Editing a minibinder against 7,8-dihydroneopterin aldolase

The target is 7,8-dihydroneopterin aldolase from Synechococcales: MSAEARAADVYSDQILVRGLRLWAHVGVLEQERQLGQWFELDLTLAADLSRAAREDDLAASLDYSLLITALQQLARATVCLTLEQFSERILERAEQLYGAVPIQLELRKCSPPVPGFGGQVAVRRQRRWPAAAESASGAAGFPHG

The starting binder has 63 residues: MSFEDYLKKYKFYSEEDLKALGISLNDENFDVYGPYETEDGKYRIYILVSKKTGKVYVVLIRK

Co-folded model of the target and the binder:
């Protein structure tokens, strides 16, 4: 079976981590980096979950509790200027834990430094995500998370 | 770092302190950042930066 056919069928299942609160020292203001603040993360890992489901075997799946704990620890030790850099560190940590797994994330700054703005600012990142070429067309059918 | 460690490291201003200085959280002479929350969620933090002098006030408000 060719690699192209296998690529089309791999990683249809997903593990979703939604609403992970991370305490980190990220921001362009010195005070943000010194005091810390809350960020929120949605992260999706694509993997074949059929074996774990059939065998009731945690080792055949991706251990999301390991990821959550590792990202909480990473965040507390993170000092940087930008959401982009913080998101890159998150991606690198997930790769250290799971290798070349397809990853998508949205990292939200819950208190953006914009007077009068009551919303959030976020970055969305992906690595090895199966639909990346298709999403480049600008179609908005991509499910969040 | 605990909230108590943050309190030891930084001078915080209350709303009353700001009022005594003639400063408000919506003062157009300041860039106002926040609200942030303390890690335990009990306080809001604002960072005020004077547009004229660059002086920074870190304001702590009980939720």
């Amino acid at each position: 079976m060719s690699a192209e056919a296998r690529a089309a069928d791999v990683y249809s299942d997903q593990i979703l981590v939604r609403g992970l609160r991370l305490w980190a020292h990220v921001g362009v203001l010195e005070q943000e980096r010194q005091l810390g603040q809350w960020f929120e993360l949605d992260l999706t890992l694509a993997a074949d979950l059929s074996r774990a489901a059939r065998e009731d075997d945690l080792a055949a799946s991706l251990d999301y509790s390991l990821l959550i704990t590792a990202l909480q620890q990473l965040a507390r030790a993170t000092v940087c200027l930008t959401l982009e850099q913080f998101s890159e560190r998150i991606l690198e940590r997930a790769e250290q834990l799971y290798g070349a797994v397809p990853i998508q994330l949205e990292l939200r700054k819950c208190s953006p430094p914009v007077p009068g703005f009551g919303g959030q600012v976020a970055v969305r990142r992906q690595r090895r995500w199966p639909a990346a070429a298709e999403s480049a067309s600008g179609a908005a059918g991509f499910p969040h998370g | 770092m605990s909230f108590e460690d943050y309190l030891k490291k930084y001078k915080f201003y209350s709303e009353e302190d700001l009022k005594a200085l003639g400063i408000s959280l919506n003062d157009e002479n300041f860039d106002v950042y926040g609200p942030y929350e303390t890690e335990d969620g009990k306080y809001r933090i604002y960072i005020l930066v004077s547009k004229k002098t660059g002086k920074v006030y870190v304001v702590l408000i009980r939720k």

Nothing here is measured experimentally; all structures and binding effects are computed predictions.

What does F12->I/V56->R do to the starting binder? Its loop residue F12 grazes target L35, and V56, in the third strand, packs against target Q31. Predicted binding is reduced. I12 makes no steady contact, R56 only brushes Q31, and the binder shifts, gaining some contacts while its Y6 loses a hydrogen bond to the target backbone. The long, charged arginine may fit less well than compact valine. The starting binder remains the working design.

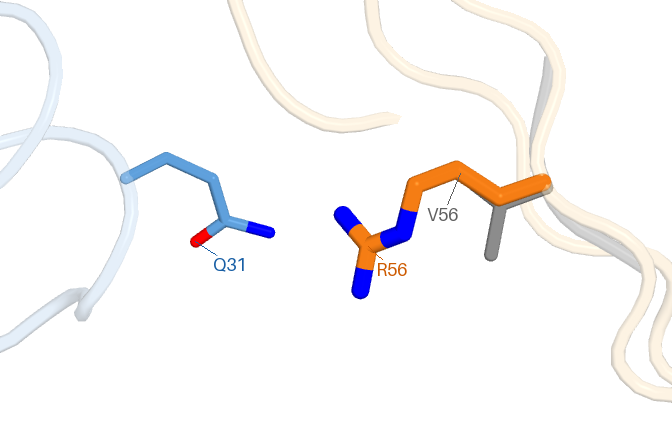
V56->R near target Q31, with the old binder laid onto the new pose; in close-ups, old side chains are gray, new ones orange and target residues blue. Here and below, any dashes link polar atoms that lie close in one sampled model; some don't hold up in repeat predictions, and the text doesn't count them.

How does P35->Y/I47->M fare? The backbone of binder loop residue P35 hydrogen-bonds to target S111, and I47, in the second strand, rests on target Q31. This variant is far inferior by the score and cannot be placed reliably on the target. Losing a rigid proline and a strand-favoring isoleucine could loosen the binder's shape, but either edit might be responsible.

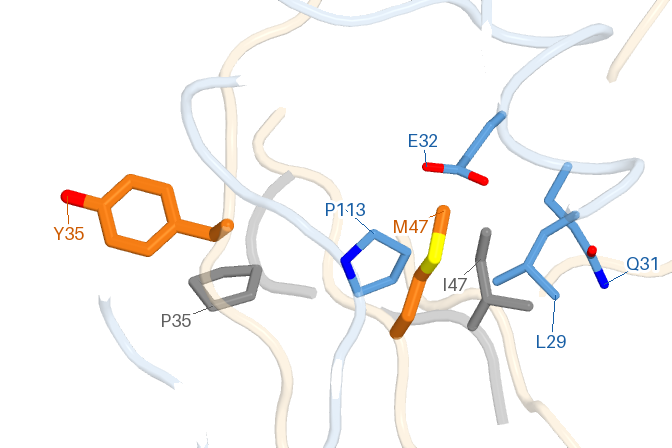
P35->Y and I47->M with target L29, Q31, E32 and P113.

What about Y33->Q/Y36->R? In the binder's first strand, Y33 lies against target L29 and P113. Its loop residue Y36 hydrogen-bonds to target E32 and packs on E32, Q37 and S111. Predicted affinity is much lower, and no dependable pose emerges. Flexible polar side chains probably cannot replace the packing of two aromatic rings, so the working design stays.

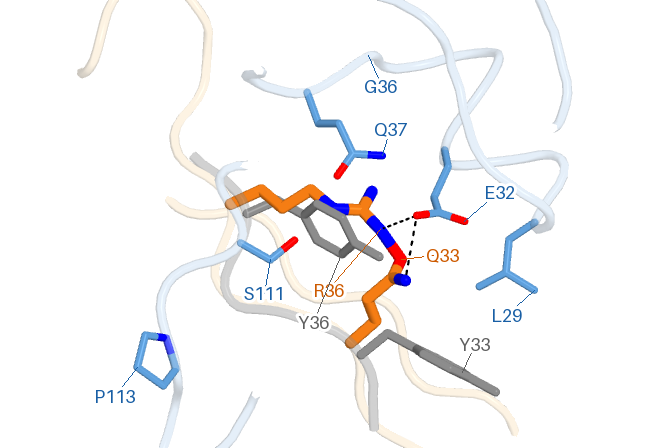
Y33->Q and Y36->R with target L29, E32, Q37, S111 and P113.

What follows from Y10->F/Y36->W? Binder Y10, in a loop, hydrogen-bonds to target Q34 and touches Q34 and L35, while Y36 again starts against target E32, Q37 and S111. Predicted binding is improved, and both edits enter the working design. F10 still packs on Q34. W36 spans target Q31, E32, Q37 and P113 and hydrogen-bonds to the backbone of target G36. Binder G34 gains a backbone hydrogen bond with target P113, replacing the one from binder P35 to S111. Tryptophan's broad ring and NH donor plausibly suit this site, though the two edits are not separated.

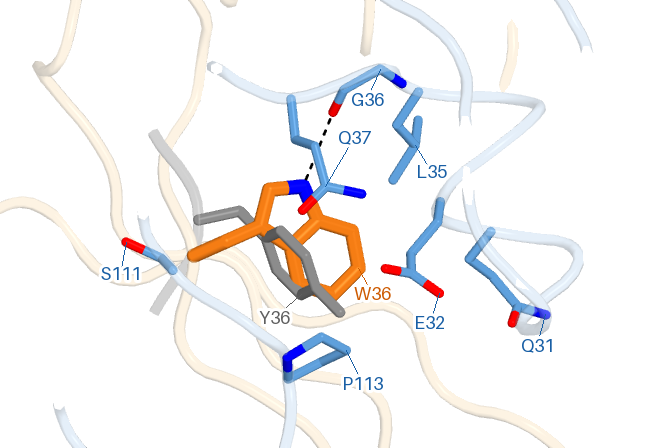
Y36->W with target Q31, E32, G36, Q37 and P113.

What happens with W36->Y/E39->K? Binder W36 holds the contacts just described. Its loop neighbor E39 packs on target W23 and W38, hydrogen-bonds to W38 through its backbone, and forms a salt bridge with target R76. The variant is greatly inferior by the score, with no trustworthy pose. It probably suffers both from the smaller ring and from placing a positive charge near R76.

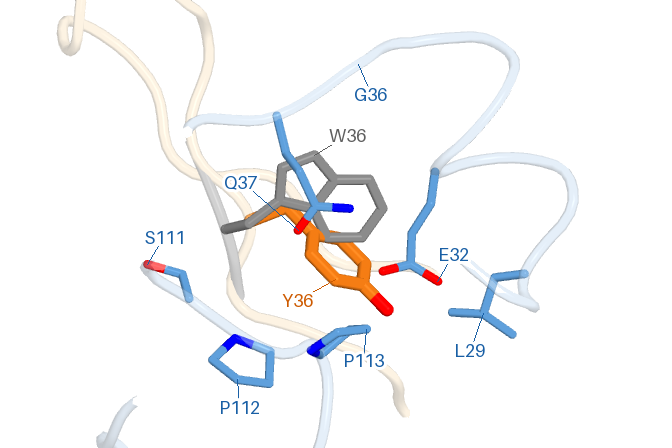
W36->Y, laid onto the earlier design's pose, with target E32, G36, Q37 and P113.

How do two isoleucines perform, in Y33->I/E39->I? Binder Y33 now touches only target L29, and E39 sits against target W23, W38 and R76. Predicted binding is sharply reduced, and the placement is uncertain. Isoleucine cannot form the salt bridge, and its short, branched shape may cover neither site well.

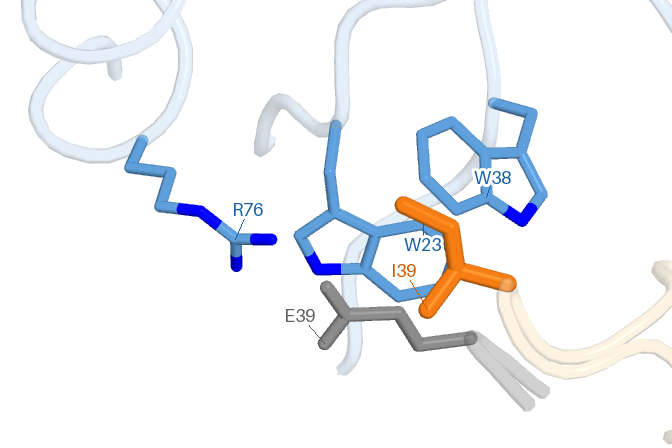
E39->I, laid onto the earlier design's pose, with target W23, W38 and R76.

What is the effect of E37->D/E39->K? Binder loop residue E37 pairs with target R21 and leans on target W38, while E39 pairs with target R76. Predicted affinity is far lower, with no reliable binding geometry. Aspartate may be too short to reach R21, and lysine would be expected to repel R76, putting both salt bridges at risk.

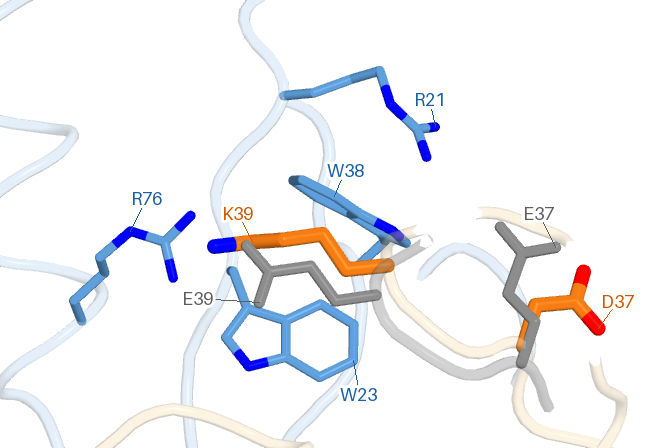
E37->D and E39->K, laid onto the earlier design's pose, with target R21, W23, W38 and R76.

And M1->A/E39->R? The binder's M1 has no steady target contact, whereas E39 has its salt bridge and packs on the two target tryptophans. By the score this variant is much inferior, and its pose is unresolved. Because M1 lies outside the interface, R39 is the likelier cause. Both lysine variants fit the same inference, that positive charge is unwelcome near target R76.

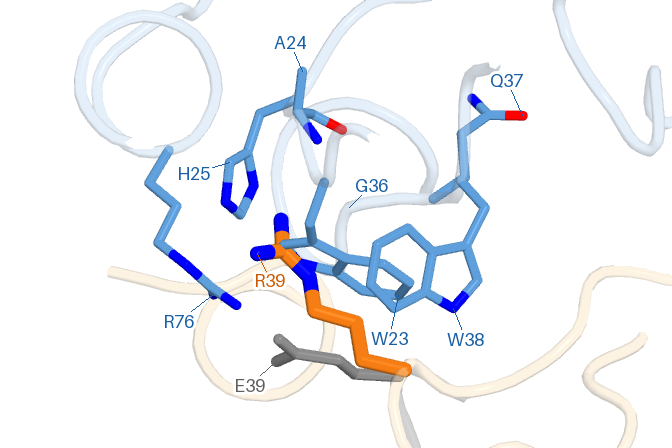
E39->R, laid onto the earlier design's pose, with target W23, W38 and R76.

What comes of G34->F/W36->F? Binder G34, in a loop, makes its backbone hydrogen bond with target P113, and W36 bonds to the backbone of target G36 amid broad packing. Predicted binding is greatly reduced, and no convincing pose is found. Phenylalanine lacks tryptophan's NH donor, and a ring at position 34 may crowd the close backbone approach. The working design still carries only Y10->F/Y36->W.

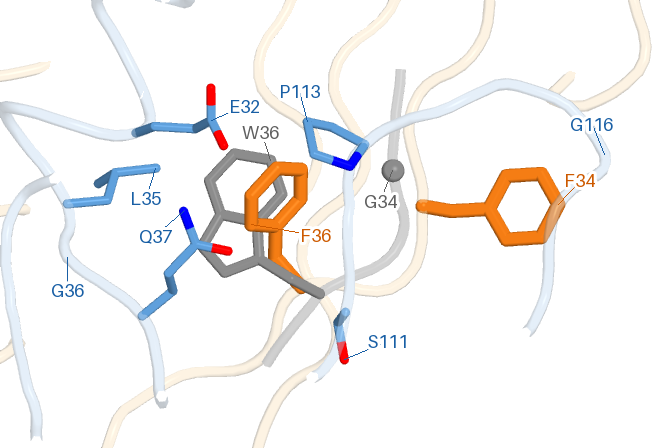
G34->F and W36->F with target E32, G36, Q37, S111 and P113.

How does M1->E/V58->I compare? Binder M1 makes no lasting contact, and V58, in the third strand, only skims target Q31 and L35. Predicted affinity is higher, so both edits are carried forward. I58 packs against Q31, and binder W36 adds contacts with target L29 and S111. Isoleucine's extra carbon probably fills a small gap while still suiting a strand. E1 stays off the target, though an indirect contribution is possible.

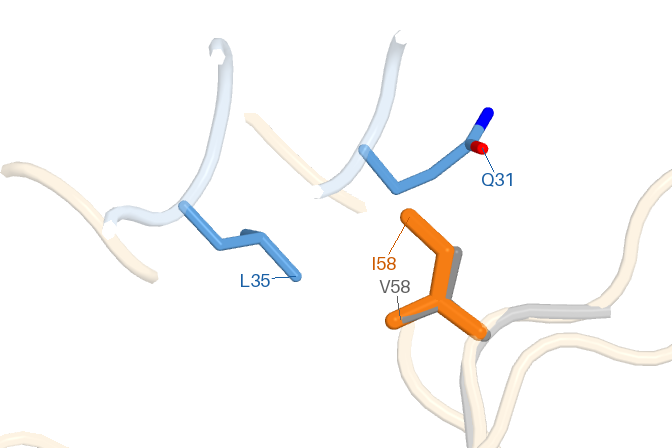
V58->I with target Q31 and L35.

What does E39->F/G41->E bring? Binder E39 meets target W23, W38 and R76, and loop residue G41 has no steady partner. The variant is superior by the score and becomes the working design. F39 packs on all three target residues and keeps the backbone bond to W38. E41 takes over from binder E37, forming a salt bridge with target R21 and touching W38. Binder F3 also reaches target W23, and I58 reaches target L35. The salt bridge to R76 is thus dispensable in this combination, perhaps because a flat ring fits well among tryptophans and an arginine.

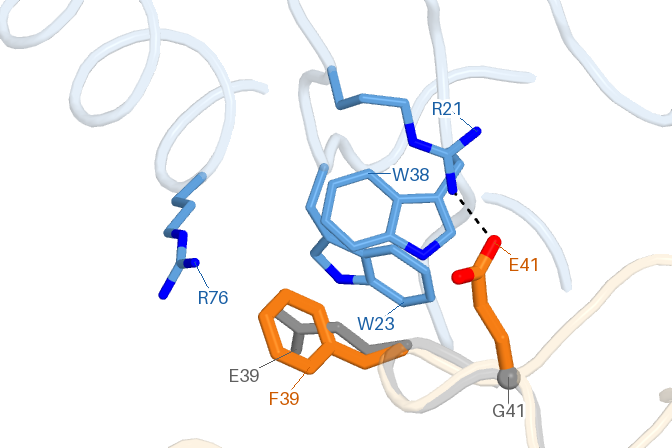
E39->F and G41->E with target R21, W23, W38 and R76.

What results from V32->I/G34->R? Binder V32, in the first strand, grazes target P115, and G34 bonds backbone to backbone with target P113. Predicted binding is reduced. I32 still only grazes P115, but R34 packs along target S111 to V114, F117 and G118, and makes several hydrogen bonds to the target backbone. Meanwhile the G34 bond is gone, binder F3 leaves target W23, and W36 leaves target S111. The contacts alone do not explain the result; confining a flexible, charged side chain may cost more than it returns.

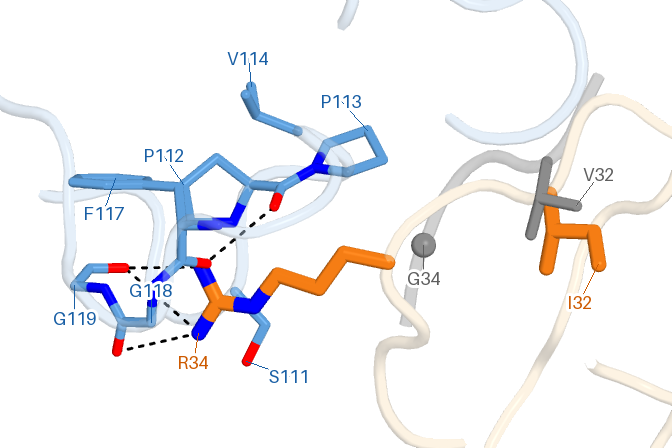
V32->I and G34->R with target S111 to V114 and F117 to G119.

Where does F3->V/I47->S lead? F3, in the binder's first helix, lies on target W23 and H25, and I47 packs against target Q31. Predicted affinity is much lower. V3 has no steady contact, while S47 still touches Q31 and adds a hydrogen bond to it. That bond apparently cannot make up for the nonpolar surface removed at the two positions, and the working design stands.

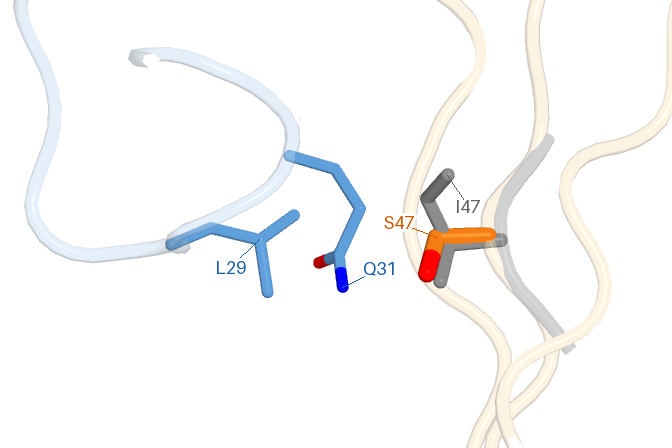
I47->S with target L29 and Q31.

What if two positions revert, with F10->Y/E41->G? Binder F10 packs on target Q34 and L35, and E41 engages target R21 and W38. This variant is inferior by the score. Y10 keeps the same packing, but G41 loses both partners, and the binder's F3 and I58 let go of target W23 and L35, respectively. The missing salt bridge and packing seem a likelier cause than the added hydroxyl.

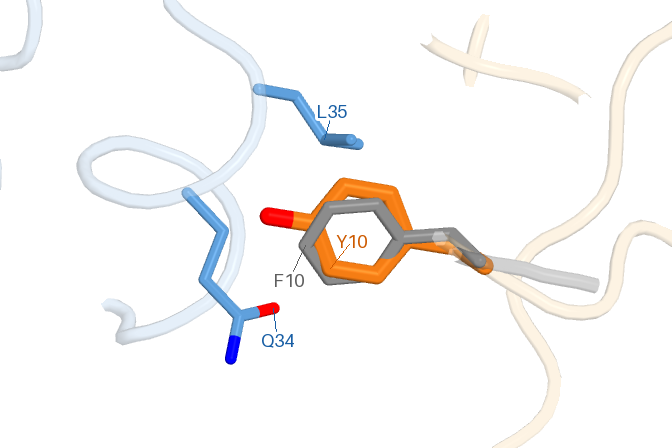
F10->Y with target Q34 and L35.

And with W36->Y/E41->G instead? Binder W36 covers target L29, Q31, E32, Q37, S111 and P113 and bonds to target G36, while E41 holds R21 and W38. Predicted binding is strongly reduced. Y36 returns to its original contacts with E32, Q37 and S111, and G41 has none. Binder P35 regains its backbone hydrogen bond, but G34 and F39 lose theirs. The previous variant shares E41->G and suffers less, which suggests that tryptophan matters at position 36.

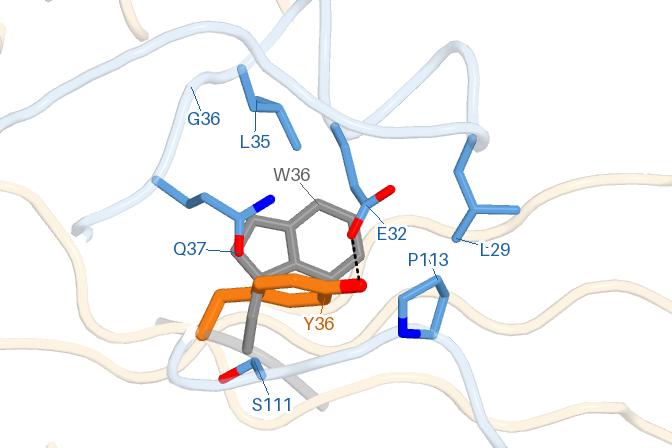
W36->Y with target L29, E32, G36, Q37, S111 and P113.

How does F10->H/Y33->R turn out? Binder F10 rests on target Q34 and L35, and Y33 on target L29. Predicted affinity is far lower. H10 makes no steady contact, and although R33 still touches L29, binder W36 no longer does. Binder Y6 also loses its hydrogen bond to the backbone of target Q34. More polar side chains probably suit these two leucines poorly, so neither edit is kept.

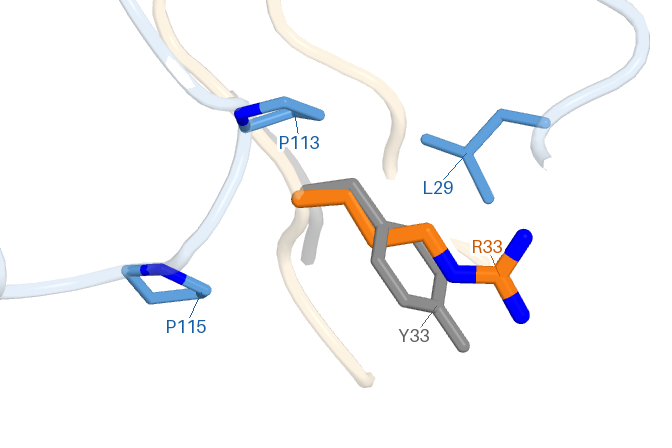
Y33->R with target L29, P113 and P115.

What is the outcome of L7->R/I58->T? L7, in the binder's first helix, brushes target L35, and I58 packs on target Q31 and L35. The variant is far inferior by the score. R7 has no steady contact, T58 only skims its partners, and binder F3, Y6 and W36 each lose a contact. Valine also fell short of those partners from position 58, suggesting that size matters there, though R7 may also disturb how the helix packs.

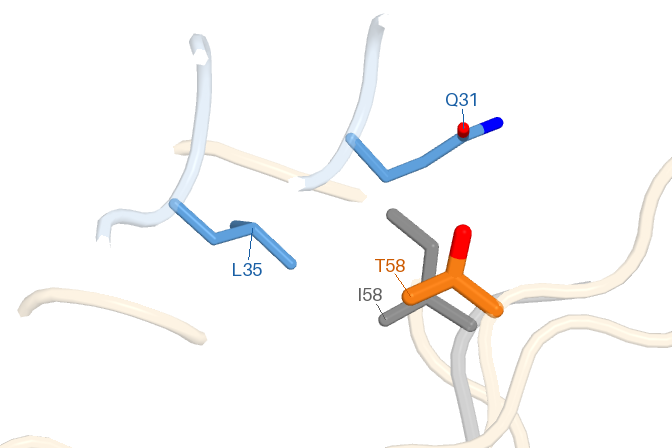
I58->T with target Q31 and L35.

The best design overall carries M1->E/Y10->F/Y36->W/E39->F/G41->E/V58->I. It is far superior to the start by the score, and its interface is predicted with confidence.

Its sequence is: ESFEDYLKKFKFYSEEDLKALGISLNDENFDVYGPWETFDEKYRIYILVSKKTGKVYIVLIRK

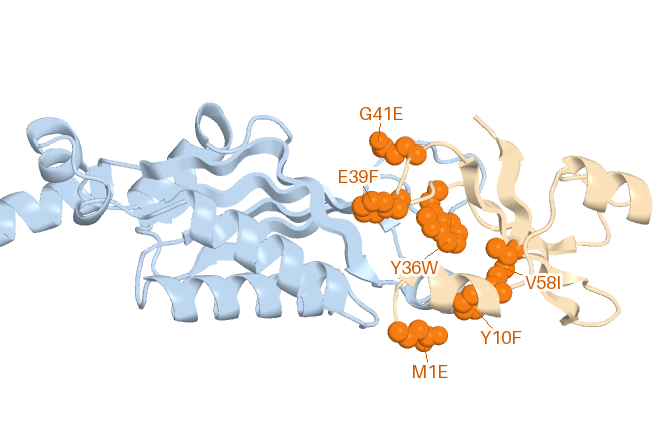
The final complex, with the target pale blue, the binder pale orange and side chains that differ from the start as orange spheres.

Against this target, the predictions favor a largely aromatic binding face. Binder position 36 does best as tryptophan, spanning the surface from target L29 to P113 and bonding to the backbone of target G36. Glycine is favored at binder position 34, where it bonds with target P113. Around target W23, H25 and W38, the preferred binder residues are phenylalanines at 3 and 39, with a glutamate at 41 to meet target R21. Target L29, Q31, Q34 and L35 are best covered by rings at binder positions 10, 12 and 33 and isoleucines at 45, 47 and 58, supported by the hydrogen bond from binder Y6.

The predictions disfavor positive charge at binder position 39, smaller rings at 36, large side chains at 34, and smaller or more polar replacements for the packing residues. Extra hydrogen bonds alone do not ensure higher predicted affinity. Since every variant pairs two edits, each preference at a single position remains an inference.